User: A tyrosine lies amid the strands of this site on a Gp84-like domain-containing protein from Caudoviricetes. What does a minibinder need there?

Target: MTMYEATLVHVVKSVEVNSVNQYGDSVEELLERIETSASARGIEITKFKNIQGNAGDILKNGEIVGYWNIAEVSVVEGELVS

Starting binder: NEVKVDEKIVEKIIKILEKIIRKELKKEGFKVKRLQAVHRAFEEDGKPVLRIRFFVIVYDKKTKEALAYFYMIVIPLN

Predicted starting complex, target first:
């Protein structure tokens, strides 16, 4: 069973002040869900142009307020491996 | 479960790790375009730890493509 984990990290002056994990069956589903939620709050989720991998910045009013990534995780005997 | 840490010690640890990451990525043929570290000190299973996340963008000179790497290191705080 393939599962994906999205990690969103809220950052203030290089300190992680909060992080959120979300899980889903595909990168596209997770990203769409995250982008829809962010758009509703005036928060921008960005990807770098021509980037391989699923990672980027979290912006508010043009300022970086966090980072995100989506990675494949494997479920082995009831434990997540990434 | 936040834990107090000496930020000067954290900065020193991060600088050492950044040097290691840059060196290893240069060996792989990448040019480091962006490297950012964030940290959190907290308790995990009753033990204090320092978690450091690295967000890295590299340029692969051979393929002319950008790549993103996301590293995480957890260090026990005695």
């Amino acid at each position: 069973m393939t599962m994906y984990e999205a990690t969103l990290v809220h950052v203030v002056k290089s300190v992680e002040v909060n992080s959120v994990n979300q899980y889903g069956d595909s990168v596209e589903e997770l990203l769409e869900r995250i982008e829809t939620s962010a758009s509703a709050r005036g928060i921008e989720i960005t990807k770098f142009k021509n980037i391989q991998g699923n990672a980027g910045d979290i912006l508010k009013n043009g300022e970086i307020v966090g980072y995100w990534n989506i990675a494949e995780v494997s479920v082995v005997e009831g434990e997540l491996v990434s | 479960n936040e834990v107090k840490v000496d930020e000067k010690i954290v900065e020193k640890i991060i600088k050492i790790l950044e040097k290691i990451i840059r060196k290893e990525l240069k060996k792989e043929g990448f040019k480091v375009k962006r490297l950012q570290a964030v940290h959190r000190a907290f308790e995990e299973d009753g033990k204090p730890v320092l978690r450091i996340r690295f967000f890295v963008i590299v340029y692969d000179k051979k393929t002319k493509e950008a790549l993103a790497y996301f590293y995480m290191i957890v260090i026990p705080l005695n």

Model: Three binder strands meet the target around its Tyr67, Glu16, Phe48 and Gln52. All structures and binding outcomes here are computed predictions, not measurements.

User: Binder His39 pairs backbones with target Ser14 and Glu16, and binder Leu67 touches target Gln52. How would p.His39Tyr + p.Leu67Phe change the interaction?

Model: It likely wouldn't change predicted binding, so the start remains the working design. Binder Tyr39 keeps the backbone bonds and rests against target Ser14 and Val15, while binder Phe67 still meets target Gln52.

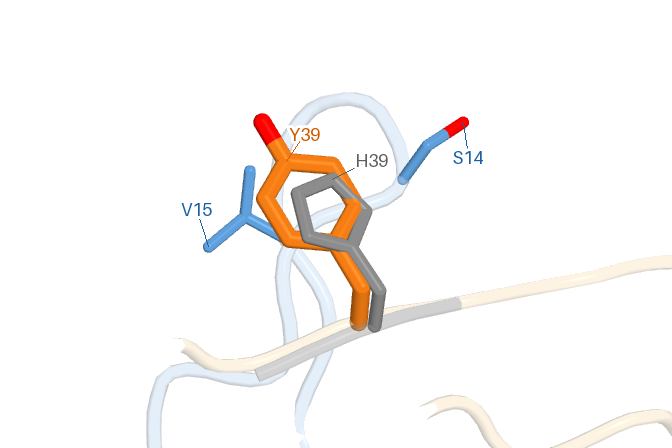
Change p.His39Tyr, old side chain gray and new orange, with target Ser14 and Val15 in blue. Each close-up shows one of several predicted models, with close polar atoms joined by dashes; only those that persist from model to model count as bonds in the text.

User: At the same positions, is binding up, down or flat after p.His39Tyr + p.Leu67Ser?

Model: Flat, as modelled, so neither is kept. Binder Ser67 only grazes target Ile51 and Gln52, suggesting that bulk here matters little.

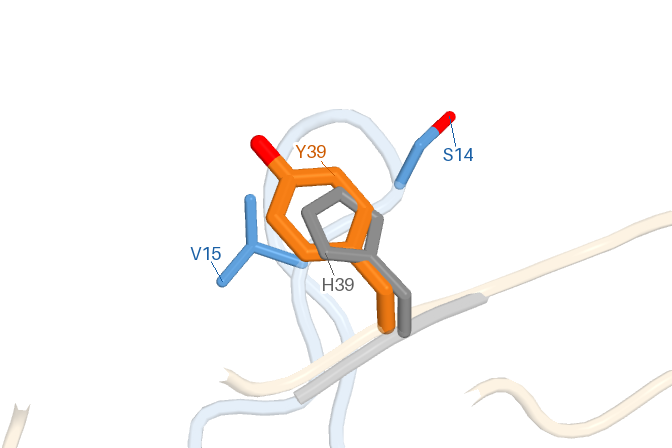
Change p.His39Tyr beside target Ser14 and Val15.

User: Binder Ala37 grazes target Ser14, binder Arg53 meets target Val9 and Glu16, and binder Phe70 touches target Asn69. Does p.Ala37Tyr + p.Arg53His + p.Phe70Gln compromise binding?

Model: Yes, severely, in the prediction. No reliable complex emerges. Losing the arginine's salt bridge to target Glu16 may contribute.

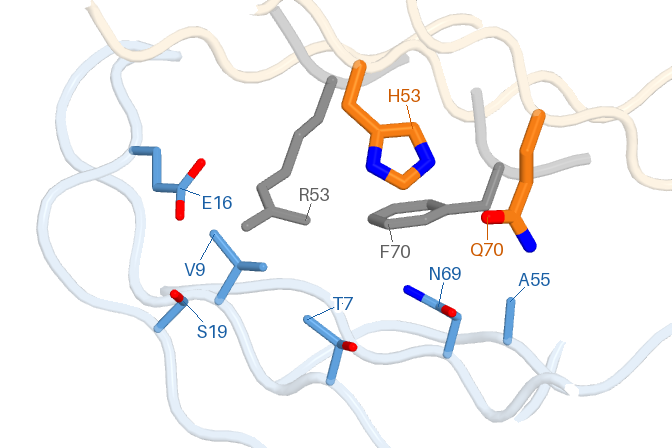
Changes p.Phe70Gln + p.Arg53His near target Val9, Glu16 and Asn69.

User: Binder Gln36 hydrogen-bonds to target Tyr67, and binder Ala66 pairs backbones with target Gln52. How would p.Gln36Lys + p.Ala66Glu change the interaction?

Model: It is predicted to strengthen it, and both enter the working design. Binder Lys36 lies against target Tyr67, while binder Glu66 skims target Phe48 through Ile51. Both hydrogen bonds disappear, so the contacts don't explain the gain.

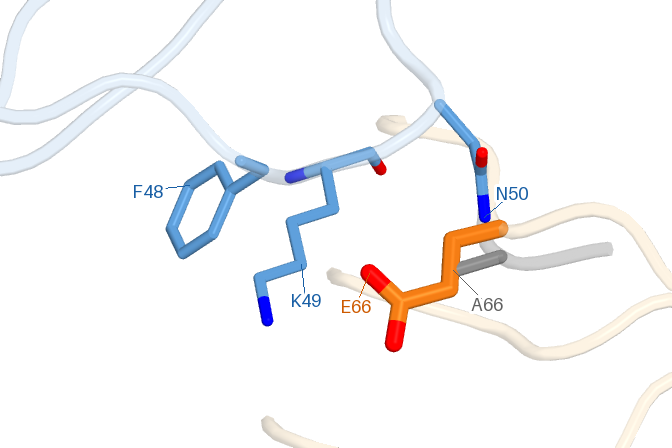
Change p.Ala66Glu near target Phe48, Lys49 and Asn50.

User: Binder Arg34 touches target Phe48 and salt-bridges to target Asp57; binder Phe70 meets target Ala55 and Asn69. Up, down or flat after p.Arg34Val + p.Phe70Gln?

Model: Far down, with no dependable placement predicted. Valine cannot form that bridge and glutamine lacks the aromatic ring; either loss could matter.

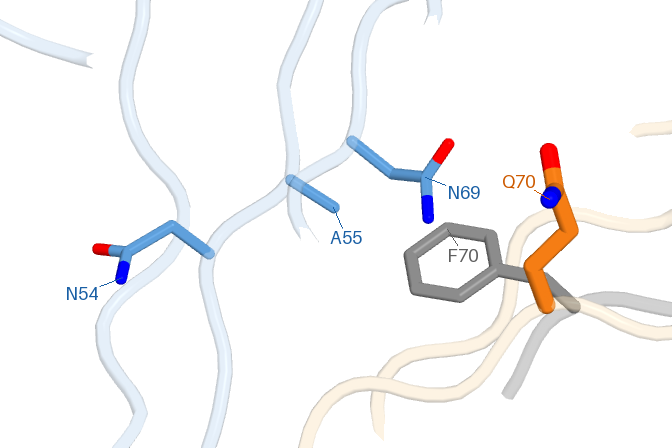
Change p.Phe70Gln near target Asn54, Ala55 and Asn69.

User: Binder Arg51 salt-bridges to target Glu16, and binder Ile57 touches target Phe48. Does p.Arg51Phe + p.Ile57Met compromise binding relative to the working design?

Model: Yes, predicted binding falls sharply. Methionine still reaches target Phe48, but binder Phe51 hardly meets target Glu16, which also loses binder Arg40. The missing charge pair is a likely cause.

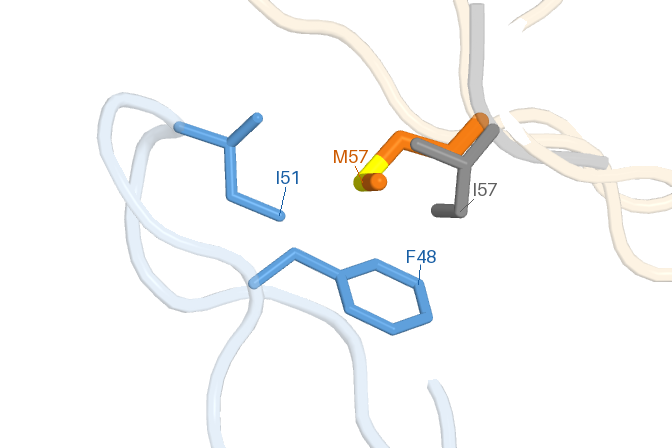
Change p.Ile57Met beside target Phe48 and Ile51.

User: Binder His39 has its backbone pairing, and binder Ala68 now grazes target Ile51 and Ala55. How would p.His39Arg + p.Ala68Glu change the interaction?

Model: It is expected to weaken it greatly. Arginine keeps the pairing, while binder Glu68 contacts target Phe48, Asn54 and Ala55. Despite a hydrogen bond to that asparagine's backbone, placing charge among nonpolar groups may be costly.

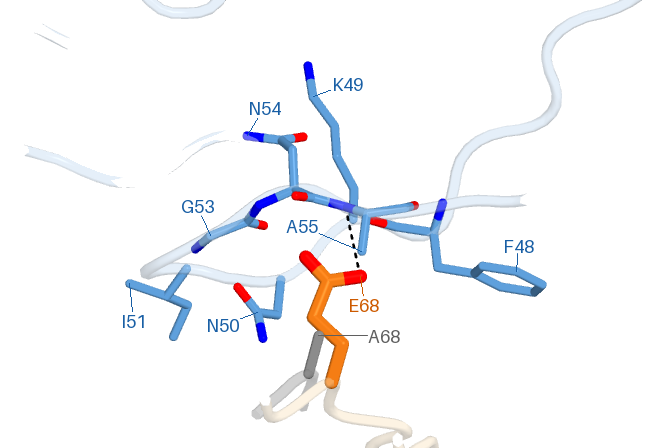
Change p.Ala68Glu near target Phe48, Asn54 and Ala55.

User: Binder Arg40 and Arg53 both meet target Glu16. Up, down or flat after p.Arg40Met + p.Arg53Gly?

Model: Steeply down in the prediction, with the binder's position uncertain. Removing two positive charges around that glutamate plausibly hurts, and glycine may loosen the strand.

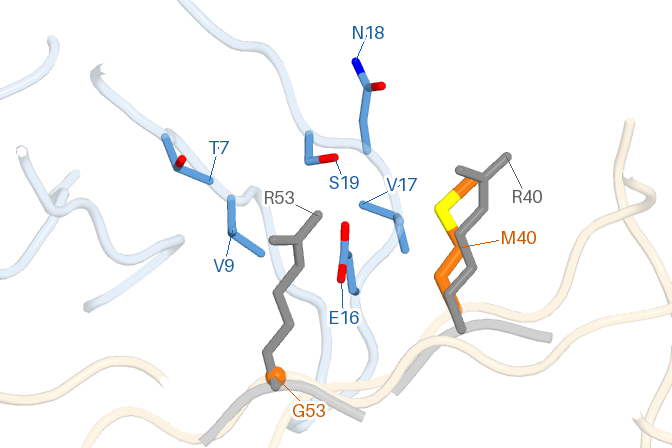
Changes p.Arg53Gly + p.Arg40Met near target Val9, Glu16 and Ser19.

User: Binder Arg34 and Ile57 share target Phe48. Does p.Arg34Gly + p.Ile57Asp compromise binding?

Model: Yes, heavily, and no convincing complex is predicted. The changes probably uncover that ring and remove the bridge to target Asp57.

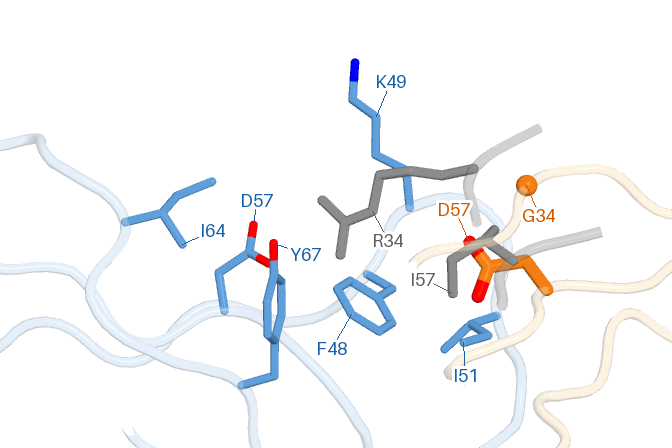
Changes p.Arg34Gly + p.Ile57Asp near target Phe48 and Asp57.

User: Binder His39 pairs with target Ser14 and Glu16; binder Phe55 covers target Val9 and Tyr67. How would p.His39Lys + p.Phe55Val change the interaction?

Model: It would weaken it greatly, by prediction, leaving no trustworthy arrangement. Backbone pairing survives other replacements of the histidine, so the lost phenyl ring is the likelier cause, though this trial doesn't isolate it.

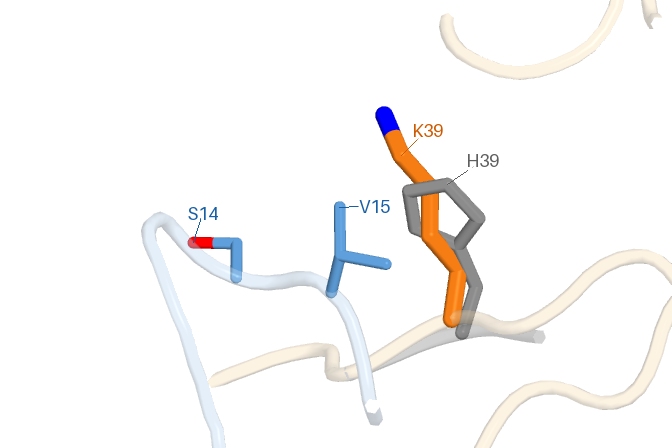
Change p.His39Lys beside target Ser14 and Val15.

User: Binder Phe30 and Lys33 lack steady target contacts, and binder Glu66 only skims the surface. Up, down or flat after p.Phe30Tyr + p.Lys33Leu + p.Glu66Ala?

Model: Up, as computed, and all three join the working design. Restored binder Ala66 touches target Ile51 and regains its backbone bond to target Gln52, while binder Arg34 reaches target Tyr67. Better strand pairing may help, as may the other two changes.

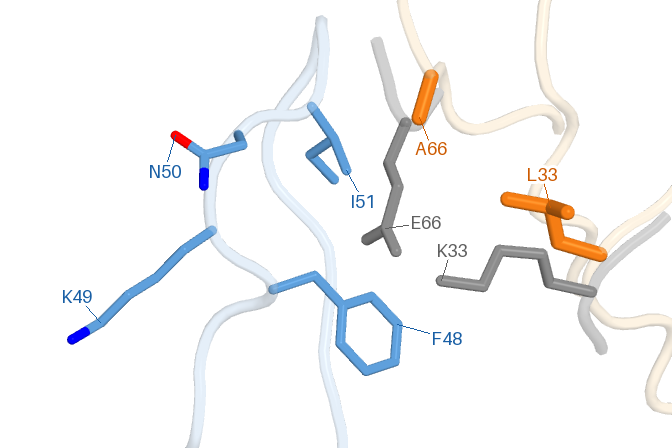
Changes p.Glu66Ala + p.Lys33Leu with target Phe48 through Ile51.

User: Binder Glu7, in the helix, and Val56, in the second strand, have no lasting target contact. Does p.Glu7Pro + p.Val56Ile compromise binding?

Model: No, it's a predicted improvement, and both are carried forward. Neither engages the target, although binder Phe70 gains target Thr7. The effect may come through the binder's fold.

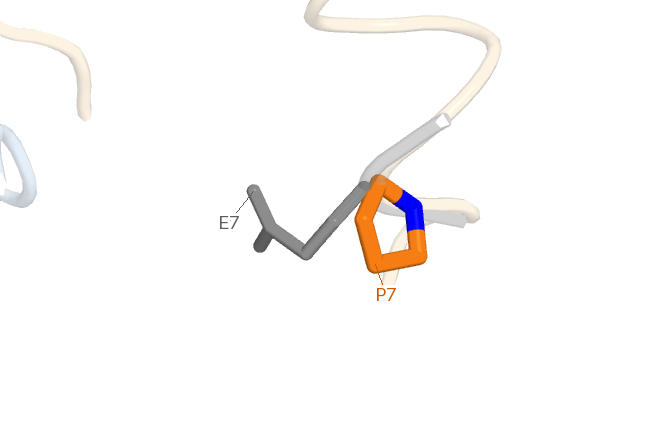
Change p.Glu7Pro, with no target residue nearby.

User: Binder Ile14, in the helix, and Met72, in the third strand, also lie outside the interface. How would p.Ile14Val + p.Met72Val change the interaction?

Model: It would weaken it, as modelled. Neither valine engages the target, but contacts shift: binder Phe70 gains target Tyr67 and Trp68, while binder Phe55 loses target Val9 and binder Arg53 loses target Ser19. Smaller side chains may disturb internal packing.

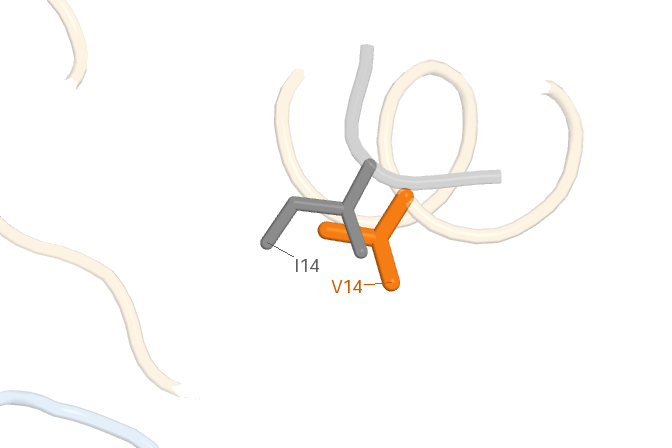
Change p.Ile14Val, with no target residue in range.

User: Binder strand residues Val49, Tyr69 and Val74 make no steady target contact. Up, down or flat after p.Val49Ile + p.Tyr69Lys + p.Val74Glu?

Model: Flat, by prediction, so the working design stays. All three remain off the interface, and a few losses elsewhere, including binder Phe70's contact with target Thr7, seem tolerable.

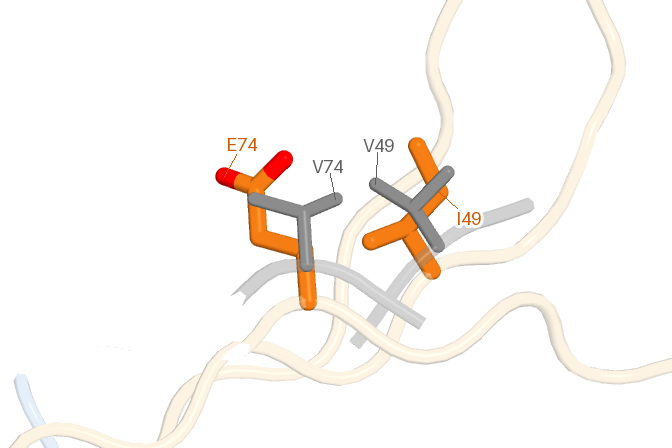
Changes p.Val49Ile + p.Val74Glu, with no target residue nearby.

User: Binder helix residue Glu24 is likewise off the interface. Does p.Glu24Ile + p.Val49Ile compromise binding?

Model: Yes, predicted binding drops. Neither isoleucine engages the target, but binder Phe55 loses target Trp68 and binder Phe70 loses target Thr7. Since p.Val49Ile also appears in the preceding neutral trial, suspicion leans toward the helix change.

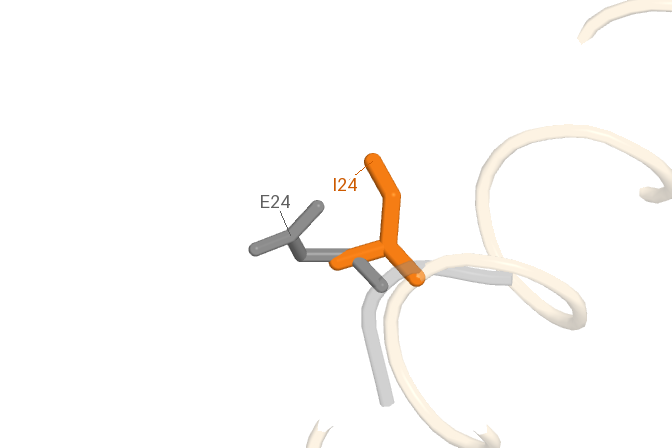
Change p.Glu24Ile, with no target residue in range.

User: Binder Arg51 bridges to target Glu16, and binder Ile57 rests on target Phe48. How would p.Arg51Tyr + p.Ile57Trp change the interaction?

Model: It is predicted to weaken it greatly. Tryptophan spreads over target Phe48, Ile51 and Ala55, but tyrosine makes no steady contact. The lost salt bridge is again suspect, though added bulk could also hurt.

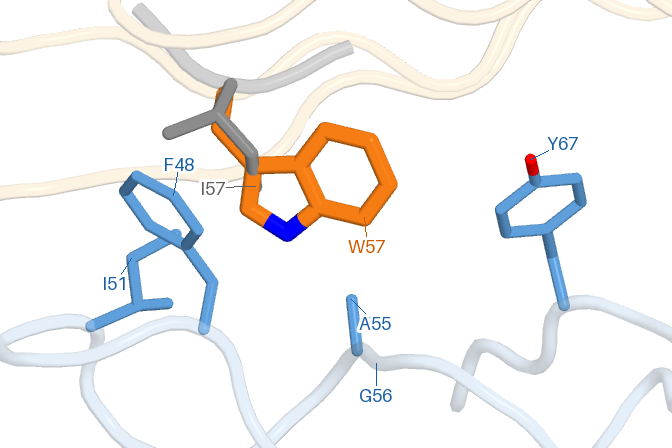
Change p.Ile57Trp near target Phe48, Ile51 and Ala55.

User: Binder Ala37 grazes target Ser14, binder Val38 meets target Val11 and Tyr67, and binder Arg51 holds its bridge. Up, down or flat after p.Ala37Phe + p.Val38His + p.Arg51Lys?

Model: Far down, with no reliable complex predicted. Lysine keeps the charge but not arginine's geometry, and the two rings may fit poorly; their effects can't be separated.

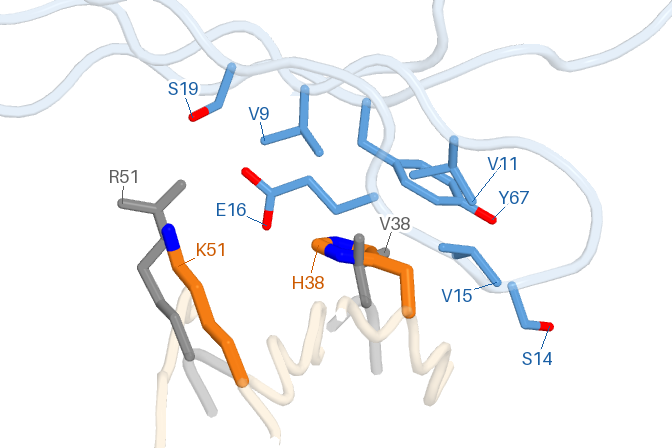
Changes p.Val38His + p.Arg51Lys near target Val11, Glu16 and Tyr67.

User: Binder Lys36 and Val38 touch target Tyr67, and binder Ala68 pairs backbones with target Gln52. Does p.Lys36Asn + p.Val38Phe + p.Ala68Tyr compromise binding?

Model: Yes, severely, as computed. Asparagine keeps target Tyr67 and phenylalanine adds target Val9 and Ser14. However, binder Tyr68 trades its backbone bond for packing against target Ile51, Ala55 and Asn69, and binder Phe55 loses target Val9 and Trp68. The larger rings may crowd the interface.

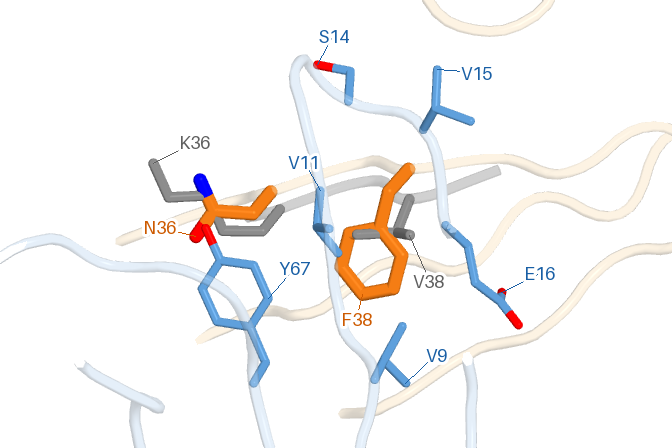
Changes p.Val38Phe + p.Lys36Asn near target Val9, Val11 and Tyr67.

User: Which design is best overall?

Model: The one carrying p.Glu7Pro + p.Phe30Tyr + p.Lys33Leu + p.Gln36Lys + p.Val56Ile. It is predicted to bind far better than the start, with a confidently modelled interface.

Final binder: NEVKVDPKIVEKIIKILEKIIRKELKKEGYKVLRLKAVHRAFEEDGKPVLRIRFFIIVYDKKTKEALAYFYMIVIPLN

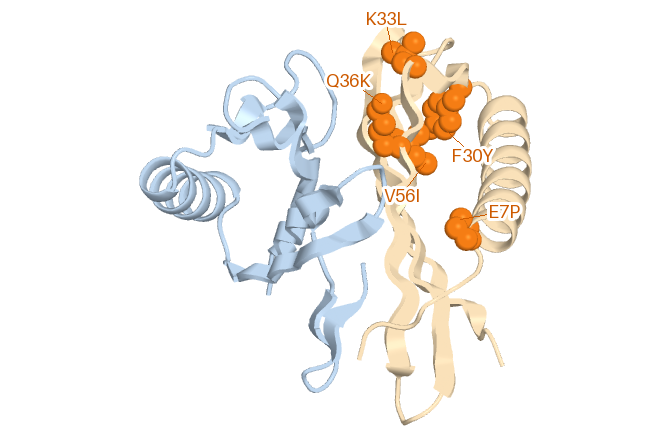
The final complex, target pale blue and binder pale orange, with side chains that differ from the start as orange spheres.

User: What does this target want from a binder?

Model: The predictions favor backbone pairing on both sides: binder His39 with target Ser14 and Glu16, and binder Ala66 and Ala68 with target Gln52. Between them, they favor nonpolar packing, with binder Val38, Phe55 and the long side chain of Lys36 around target Tyr67, binder Ile57 on target Phe48, and binder Phe70 on target Asn69. Arginines suit the acidic residues: binder Arg40, Arg51 and Arg53 at target Glu16, and binder Arg34 at target Asp57.

Because changes come in groups, these individual roles are inferences. Binder position 67 looks tolerant, while positions outside the interface can help or hurt. The predictions favor avoiding loss of those arginines or phenylalanines, bulk at binder positions 38 and 68, and negative charge at binder positions 57 and 68.